# Editing a minibinder against a Chloroflexota response regulator

The starting design is a helical minibinder of 63 residues, modelled with its second and third helices lying against the target, a response regulator from Chloroflexota. All structures here are computed, and every effect on binding comes from a calculated assessment of the interface rather than from an experiment.

Target sequence: MSVMRDRDAAKNTQPGGGNSTFSETTMGGKELVRQSLPPRAEEARTLGRILLVEDDASLARLEAGILAARGYAVAIANSGEMAITTLHQTIPDLVLLDLDLSGAITGWDVLRDLRSYSSAPVLLTSSESAVRRQIRTQGEPRSTLDHLPKPYPMQALLKRIERMLAITP

Starting binder: MSFKETVERIEEILKKAAEKGDQDLAFDEFDELIKDMPAKEITKAQYAFLKLFAKYFIERRRR

This is the structural model for those sequences.
């Protein structure tokens, strides 16, 4: 179905520029927040598809805006539950996953669920220093699982994303 | 440096970078601005940077 879902549907019509305006009222209010990853046509115009998992909705929108301005297609999941639902629908090129999620489903739960069916690259962020040790015991290379401790420089985030998306065997 | 001063420096950084169309300049100079701040202050400054970045790069690039 990945061949027949949004990827196949993305070969349909691509409008010339309905969303390039500065207007505050376009397409449901100018938000950069996405519930799902964009159609294939938008995907073809991007450096990659990122799922941003961050429970602070305002922060998530701002972070997604930075990534979109860099040329990525970004969808947001504001909870572990939403992240799991989204990942079951489609697999992004990278998951940017905040381990410090509030709620019943933690960032570790999201990672564990994803790894039951996918090796998609995951960049973890967290306030906890012990996370790096935990990651090493998982046995994954840094190309598929890596970590940035908070607070991190903006360029560290961007460069790490570039490396993880550019890694080819 | 007060938070008000931090915000003023962020706007200077973003204006310069936007005039040059150079996002990396903005990130480099902002990362330099915050490198010696305590973590709590960095978090607040990063939020301000993200909001102001949208004003200078995201809303304008969509035109």
């Amino acid at each position: 179905m990945s061949v027949m879902r949004d990827r196949d549907a993305a070969k349909n019509t691509q409008p010339g520029g309905g969303n390039s305006t500065f207007s505050e009222t376009t397409m449901g209010g100018k938000e950069l927040v996405r519930q799902s990853l964009p159609p294939r046509a938008e995907e073809a115009r991007t450096l990659g598809r990122i799922l941003l998992v961050e429970d602070d909705a305002s922060l998530a929108r701002l972070e997604a805006g930075i990534l979109a301005a860099r040329g990525y297609a970004v969808a947001i999941a504001n909870s572990g539950e939403m992240a799991i639902t989204t990942l079951h629908q489609t697999i992004p090129d990278l998951v940017l996953l905040d381990l410090d999620l509030s709620g019943a489903i933690t960032g570790w739960d999201v990672l564990r669920d994803l790894r039951s069916y996918s090796s998609a690259p995951v960049l973890l962020t967290s306030s906890e220093s012990a996370v790096r040790r935990q990651i090493r015991t998982q046995g994954e290379p840094r190309s598929t699982l890596d970590h940035l401790p908070k607070p991190y420089p903006m360029q560290a985030l961007l460069k790490r994303i570039e490396r993880m998306l550019a890694i080819t065997p | 440096m007060s938070f008000k001063e931090t915000v003023e420096r962020i706007e200077e950084i973003l204006k310069k970078a936007a005039e040059k169309g150079d996002q990396d300049l903005a990130f480099d100079e902002f990362d330099e601005l915050i490198k010696d701040m305590p973590a709590k202050e960095i978090t607040k400054a990063q939020y301000a940077f993200l909001k102001l970045f949208a004003k200078y790069f995201i809303e304008r690039r969509r035109r």

The binder's second helix sets F27 among the target's I66, R70, M154, Q155 and L158. Around it, binder residues Q23, D24, D28 and D31 make polar contacts, and F30 touches target M154. The third helix lays Y47, L50, K51, F53 and I58 along the target helix that carries L59, L62, G65 and I66, while its A39, I42 and Q46 meet the target loop at P151 and Y152.

Each trial edits the reference, meaning the best design up to that point, and is compared with it.

## Trial 1: D28N and Y47K

Binder D28 hydrogen-bonds to target Q155, and binder Y47 rests against target L59 and L62. What happens when they become asparagine and lysine?

The modelled interface deteriorates sharply, and both edits are dropped. N28 keeps the hydrogen bond and also lies against Q155, but K47 leaves both leucines and only grazes target D56. Losing hydrophobic contact without a firm replacement is the likelier cause, though this trial cannot separate the edits.

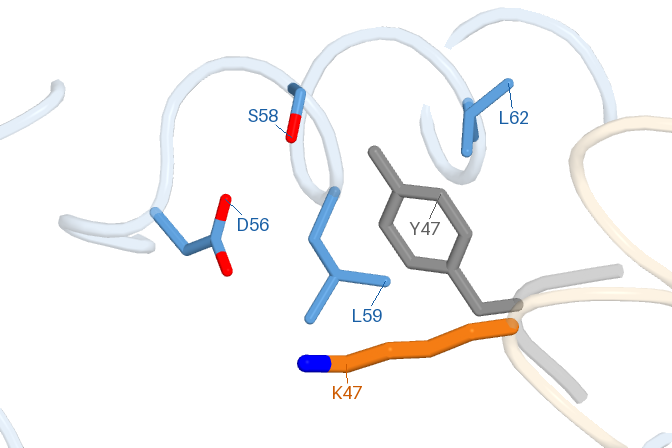
Y47K beside target D56, S58, L59 and L62, with the old side chain in gray, the new one in orange and target residues in blue. Dashes in these pictures mark polar contacts in a single prediction; the text follows the consensus of the predictions, so the two can differ.

## Trial 2: F27L

The ring of binder F27 sits among target I66, R70, M154, Q155 and L158. Can leucine do the same job?

The result is a large predicted loss, and F27 stays. The variant cannot be placed reliably on the target, so there are no new contacts to read. Leucine is also hydrophobic, which suggests that this site is sensitive to shape as well.

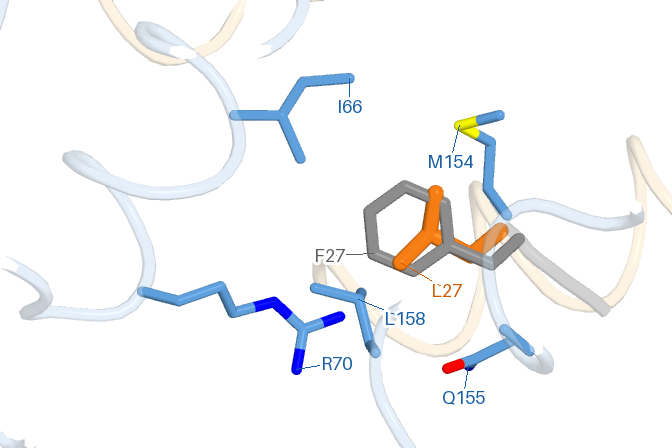
F27L with target I66, R70, M154, Q155 and L158.

## Trial 3: D28K and K51A

Binder D28 bonds to target Q155, and binder K51 leans on target L62. How does the design respond to a reversed charge at the first and a short side chain at the second?

The modelled interface deteriorates badly, leaving no trustworthy pose, and the pair is discarded. Lysine cannot accept a hydrogen bond as aspartate does, and alanine lacks the long carbon stretch that can cover a leucine. Either could be responsible.

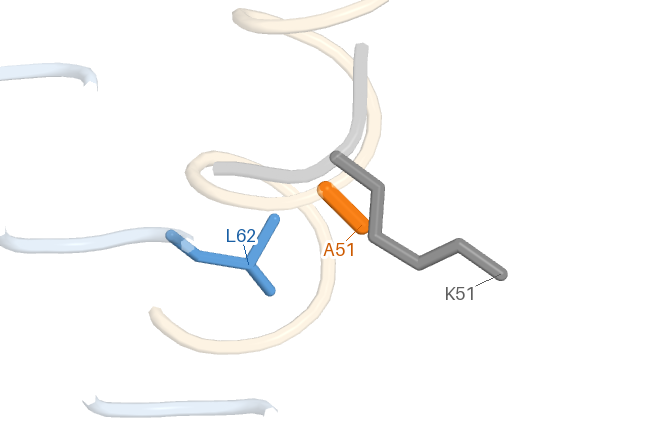
K51A next to target L62.

## Trial 4: D24W

Binder D24 forms a salt bridge with target R70 and a hydrogen bond with Q155. What does tryptophan do in its place?

It brings a large predicted loss and is rejected. The binder's position becomes uncertain. A bulky, uncharged ring cannot form the salt bridge, so a plausible reading is that this spot favors a compact acid.

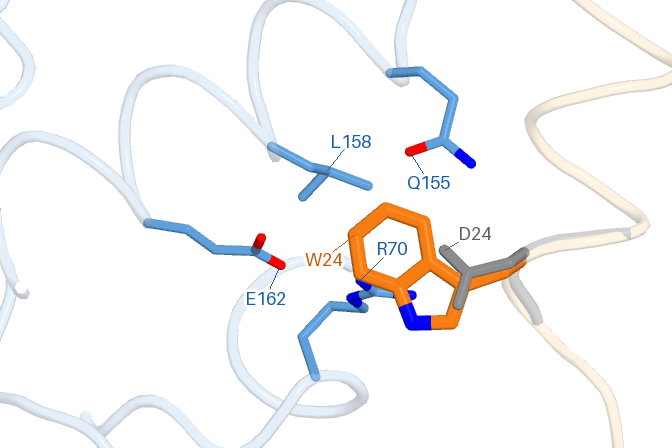
D24W laid onto the earlier design's pose, with target R70, Q155, L158 and E162.

## Trial 5: D28E and R62E

Binder D28 bonds to target Q155, while binder R62, in a terminal loop, has no lasting contact with the target. What if both become glutamate?

The modelled interface deteriorates severely, and the reference stands. No dependable pose emerges. Glutamate keeps the charge of D28 but is a carbon longer, which may spoil the hydrogen bond's geometry. The charge reversal at binder position 62 could also contribute.

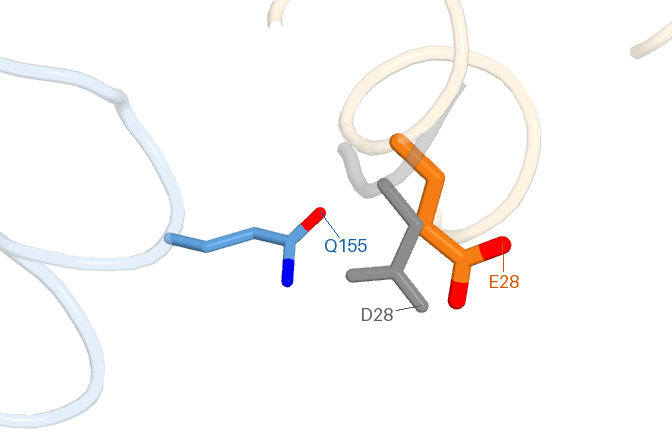
D28E beside target Q155.

## Trial 6: Y47L

Binder Y47 covers target L59 and L62. How does a leucine fare against these leucines?

The predicted loss is large, so the edit is set aside. The model cannot settle on a placement. Leucine is shorter than tyrosine and has no polar tip, and apparently hydrophobic character alone is not enough here.

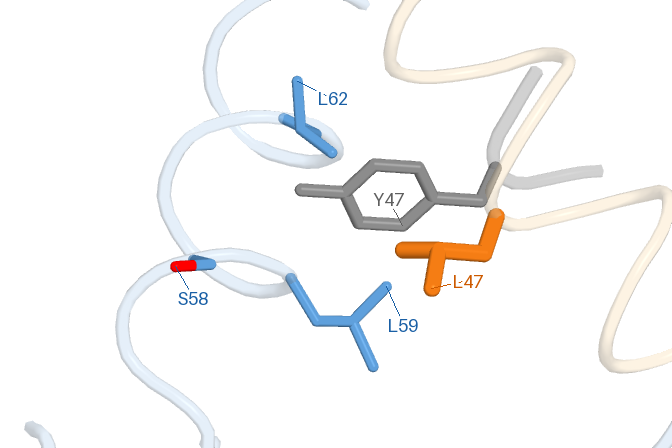
Y47L with target S58, L59 and L62.

## Trial 7: F27V

Binder F27 spans the patch from target I66 and R70 across to M154, Q155 and L158. Will valine serve there?

The modelled interface deteriorates greatly, and phenylalanine is retained. Again the pose is unreliable. Valine is probably too small to bridge the two target helices that form this patch.

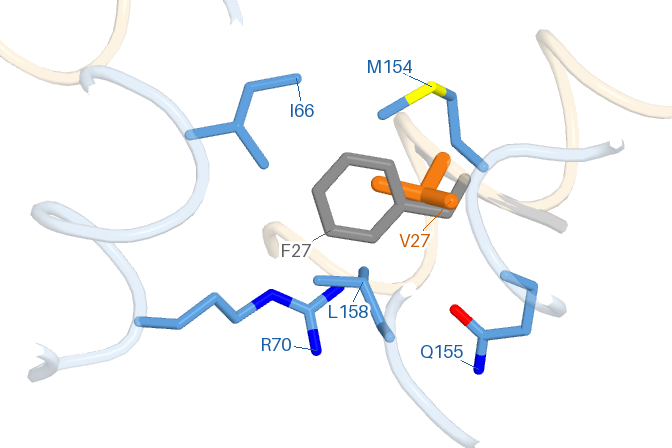
F27V among target I66, R70, M154, Q155 and L158.

## Trial 8: Y47R and A54R

Binder Y47 lies on target L59 and L62, and binder A54 makes no consistent contact. What comes of arginine at both positions?

The modelled interface improves, and this variant becomes the reference. R47 gives up L62 but keeps L59 and forms a salt bridge with target D56, while R54 finds no regular partner.

Arginine seems to suit a spot where a hydrophobic residue adjoins an acid: its stem can lie on the leucine while its broad charged head pairs with the aspartate. Lysine made neither contact firmly, and leucine has no charge to offer. The contacts point to R47, but neither edit is tested alone, so the credit belongs to the pair.

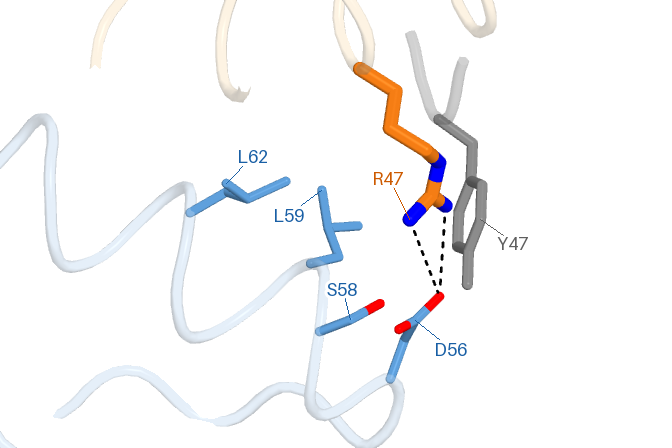
Y47R with target D56, S58, L59 and L62.

## Trial 9: E19A and F27I

Binder E19, on the first helix, has no sustained target contact, while F27 touches target I66, R70, M154, Q155 and L158. What do alanine and isoleucine change?

The modelled interface holds about level, and the reference is kept. A19 stays out of contact. I27 lets go of R70 but still meets I66, M154, Q155 and L158, so a ring appears not to be essential. Isoleucine may fit through its particular shape, being longer than valine and branched differently from leucine, although the reference has also changed since those trials.

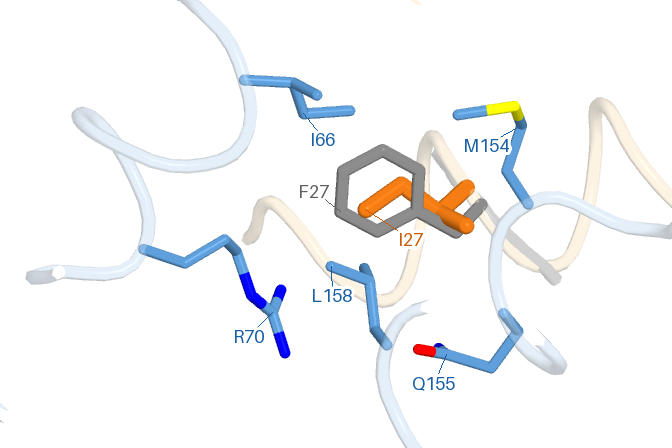
F27I with target I66, R70, M154, Q155 and L158.

## Trial 10: I34V

Binder I34 belongs to the second helix and makes no persistent contact with the target. Does trimming it to valine matter?

It yields a predicted gain, and V34 joins R47 and R54 in the new reference. Valine does not engage the target either, so the contacts do not explain the result. A subtle change in how the binder's helices sit together is one possibility.

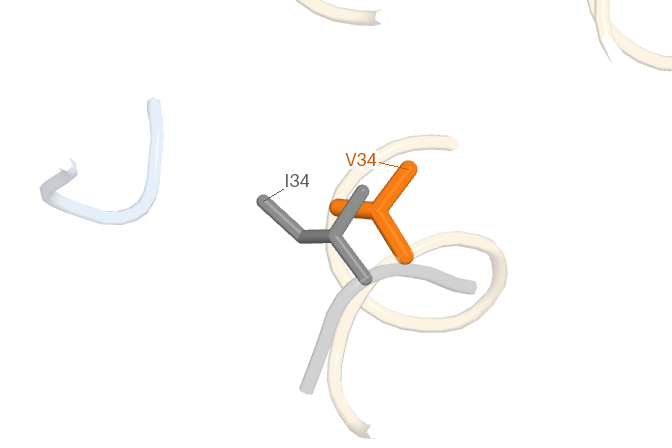
I34V, with no target residue close enough to be drawn.

## Trial 11: D31Y

Binder D31 nestles against target P153 and M154 and hydrogen-bonds to the backbone of M154 and Q155. Can tyrosine take over?

The modelled interface deteriorates steeply, with no credible pose, and D31 remains. The aspartate sits at the start of a target helix, where exposed backbone NH groups typically welcome a small, negatively charged acceptor. Tyrosine probably cannot reproduce that capping arrangement.

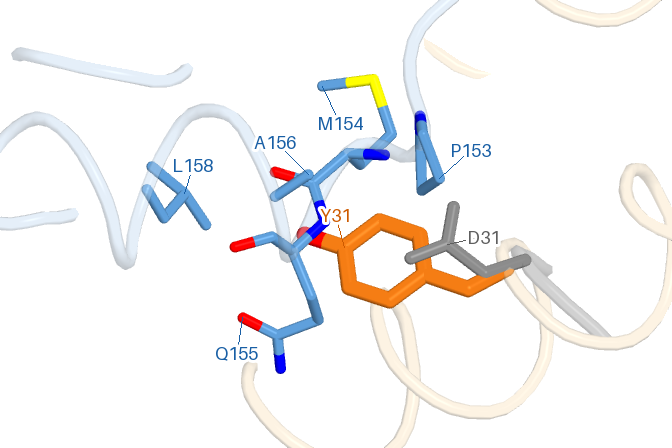
D31Y laid onto the earlier design's pose, with target P153, M154, Q155, A156 and L158.

## Trial 12: D28N

Binder D28 hydrogen-bonds to target Q155. What does asparagine do when it is the only edit?

There is no clear predicted gain or loss, so the reference keeps its aspartate. N28 preserves the bond and rests against Q155, suggesting that length and hydrogen bonding matter more than charge. This also casts suspicion on Y47K in trial 1, though that trial began from a different reference.

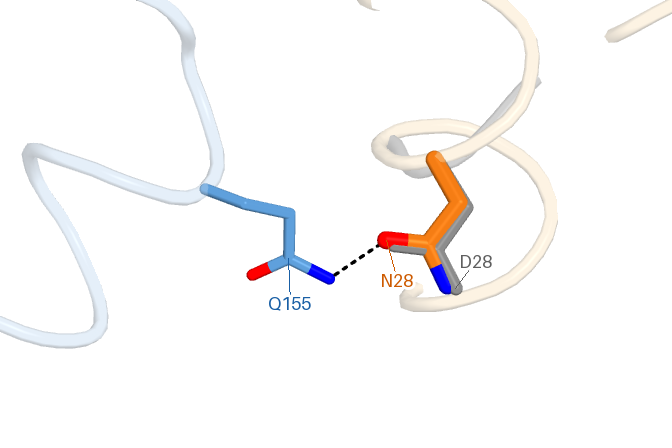
D28N beside target Q155.

## Trial 13: F27I

Binder F27 still contacts target I66, R70, M154, Q155 and L158. How does isoleucine perform without E19A alongside it?

The modelled interface is essentially as good as before, and the edit is not adopted. I27 touches I66, M154 and Q155 but not R70 or L158, while binder Q46 picks up a contact with M154. That adjustment may help offset the smaller side chain.

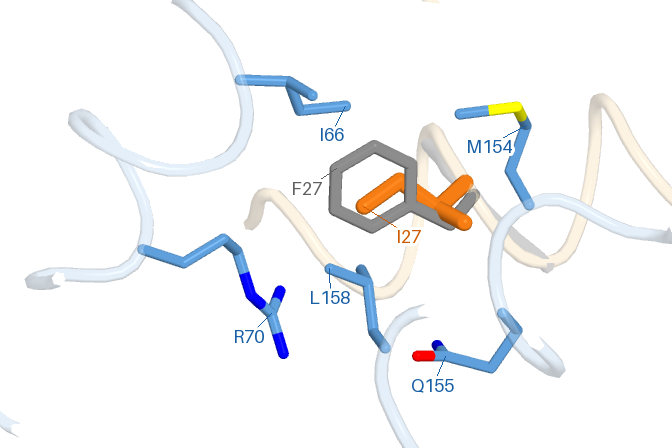
F27I among target I66, R70, M154, Q155 and L158.

## Trial 14: R62L

Binder R62 sits near the end of its chain without a regular target partner. Does leucine there make a difference?

Predicted binding is about the same, and the reference is unchanged. The new leucine does not engage the target either, consistent with a tail that lies outside the interface.

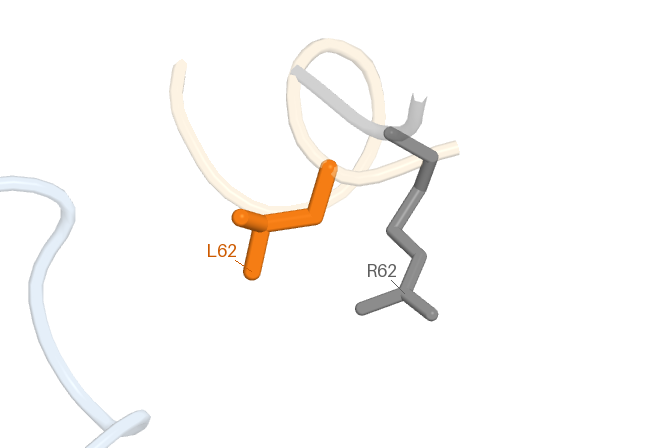
R62L with the old binder laid onto the new pose and no target residue close enough to be drawn.

## Trial 15: F27W

Binder F27 occupies the space between target I66, R70, M154, Q155 and L158. What about tryptophan's larger ring system?

A large predicted loss follows, and the edit is rejected. The binder has no well-defined placement. Since phenylalanine and isoleucine are both accommodated, tryptophan may simply be too bulky for the site.

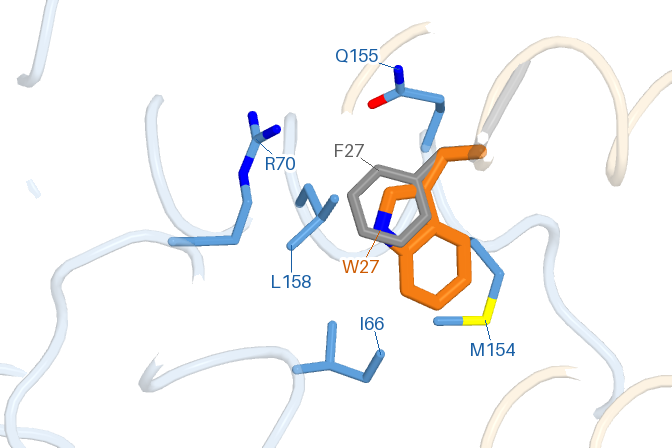
F27W laid onto the earlier design's pose, with target I66, R70, M154, Q155 and L158.

## Trial 16: F30K

Binder F30 lies against target M154. How does lysine behave there?

The modelled interface deteriorates drastically, and F30 is kept. The pose becomes doubtful. Methionine pairs well with aromatic rings, and lysine would likely put a charge into a hydrophobic contact, perhaps unsettling the binder's own core too.

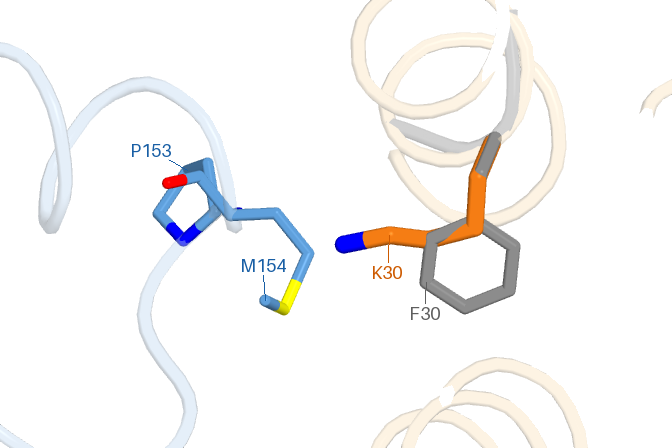
F30K laid onto the earlier design's pose, with target P153 and M154.

## Trial 17: D31T

Binder D31 touches target P153 and M154 and bonds to the backbone of M154 and Q155. Is threonine, also small and polar, a substitute?

The predicted loss is large, and the reference stays. The binder adopts a different pose, in which T31 only brushes target G65, I66 and A69. Taken with D31Y, this suggests that the carboxylate's hold on the backbone helps fix the binder's position, and that a hydroxyl is a poor replacement.

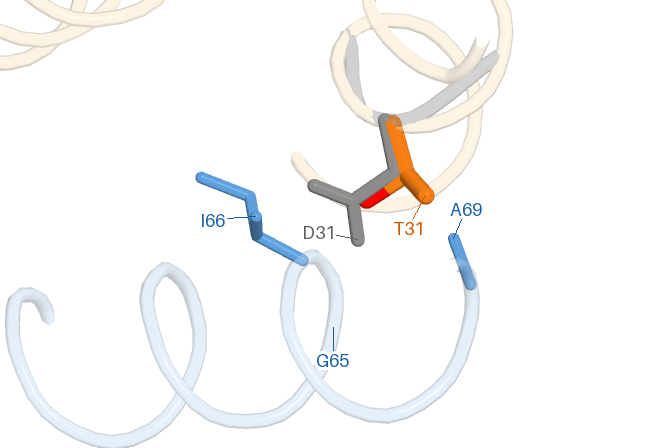
D31T with the old binder laid onto the new pose, near target G65, I66 and A69.

## Trial 18: D28H and F53V

Binder D28 bonds to target Q155, and in the reference binder F53 contacts target I66 and A69. What follows from histidine and valine at these positions?

The modelled interface deteriorates heavily, and neither edit is carried forward. H28 only skims Q155, and V53 keeps I66 but misses A69. The effects spread: binder Q23 loses its hydrogen bond and its contact with A69, and binder D24 loses its bond to Q155. This end of the interface seems to loosen as a unit, but the blame cannot be assigned to one edit.

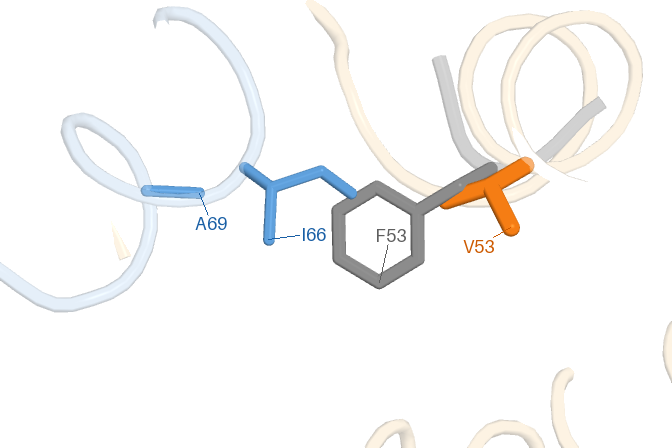
F53V with target I66 and A69.

## Trial 19: L25E

Binder L25 is on the second helix but has no stable contact with the target. What does a negative charge do there?

The modelled interface neither improves nor deteriorates appreciably, so L25 stays. E25 also makes no regular contact, which probably explains why it is tolerated right next to D24.

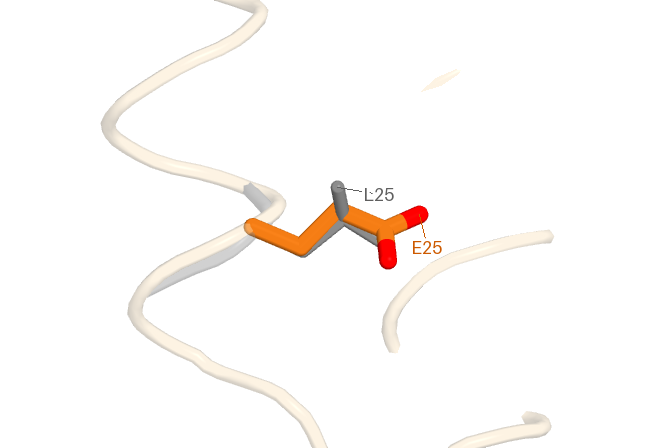
L25E with the old binder laid onto the new pose and no target residue close enough to be drawn.

## The final design

The best design overall is the reference from trial 10, carrying I34V, Y47R and A54R.

Final binder: MSFKETVERIEEILKKAAEKGDQDLAFDEFDELVKDMPAKEITKAQRAFLKLFRKYFIERRRR

It shows a large predicted gain over the start, and its interface is modelled with confidence. Most of the original contacts persist. Binder R47 pairs with target D56 and lies on L59, no longer touching L62 as tyrosine did, and binder F53 now also reaches target A69.

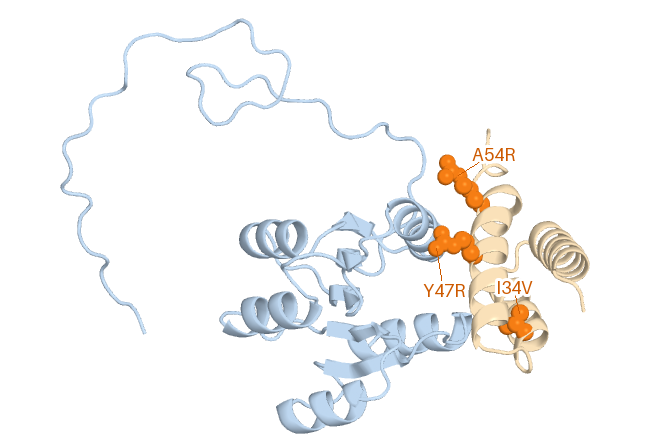
The final complex, with the target in pale blue, the binder in pale orange and the side chains that differ from the start as orange spheres.

## What this target wants from a binder

The predictions favor a well-fitted hydrophobic center. At binder position 27, facing target I66, M154 and L158, phenylalanine and isoleucine do about equally well, while leucine, valine and tryptophan are best avoided. Target M154 also favors phenylalanine over lysine at binder position 30. Binder L50, K51 and F53 cover target L62, I66 and A69, though none is edited alone.

Around that center, the models prefer short polar side chains: binder D31 against the backbone of target M154 and Q155, D24 against R70, and aspartate or asparagine at position 28 against Q155. Bulky replacements at 24 or 31 fare poorly, as does threonine at 31. So do lysine, glutamate and histidine at 28, each tried only with a second edit.

Where target D56 adjoins L59, the favored residue at binder position 47 is arginine, tested together with R54. Tyrosine is workable there, while the leucine and lysine variants are predicted to bind much less well. Away from the interface, the predictions tolerate E19A, L25E and R62L, and they favor valine at position 34 for reasons the contacts do not reveal.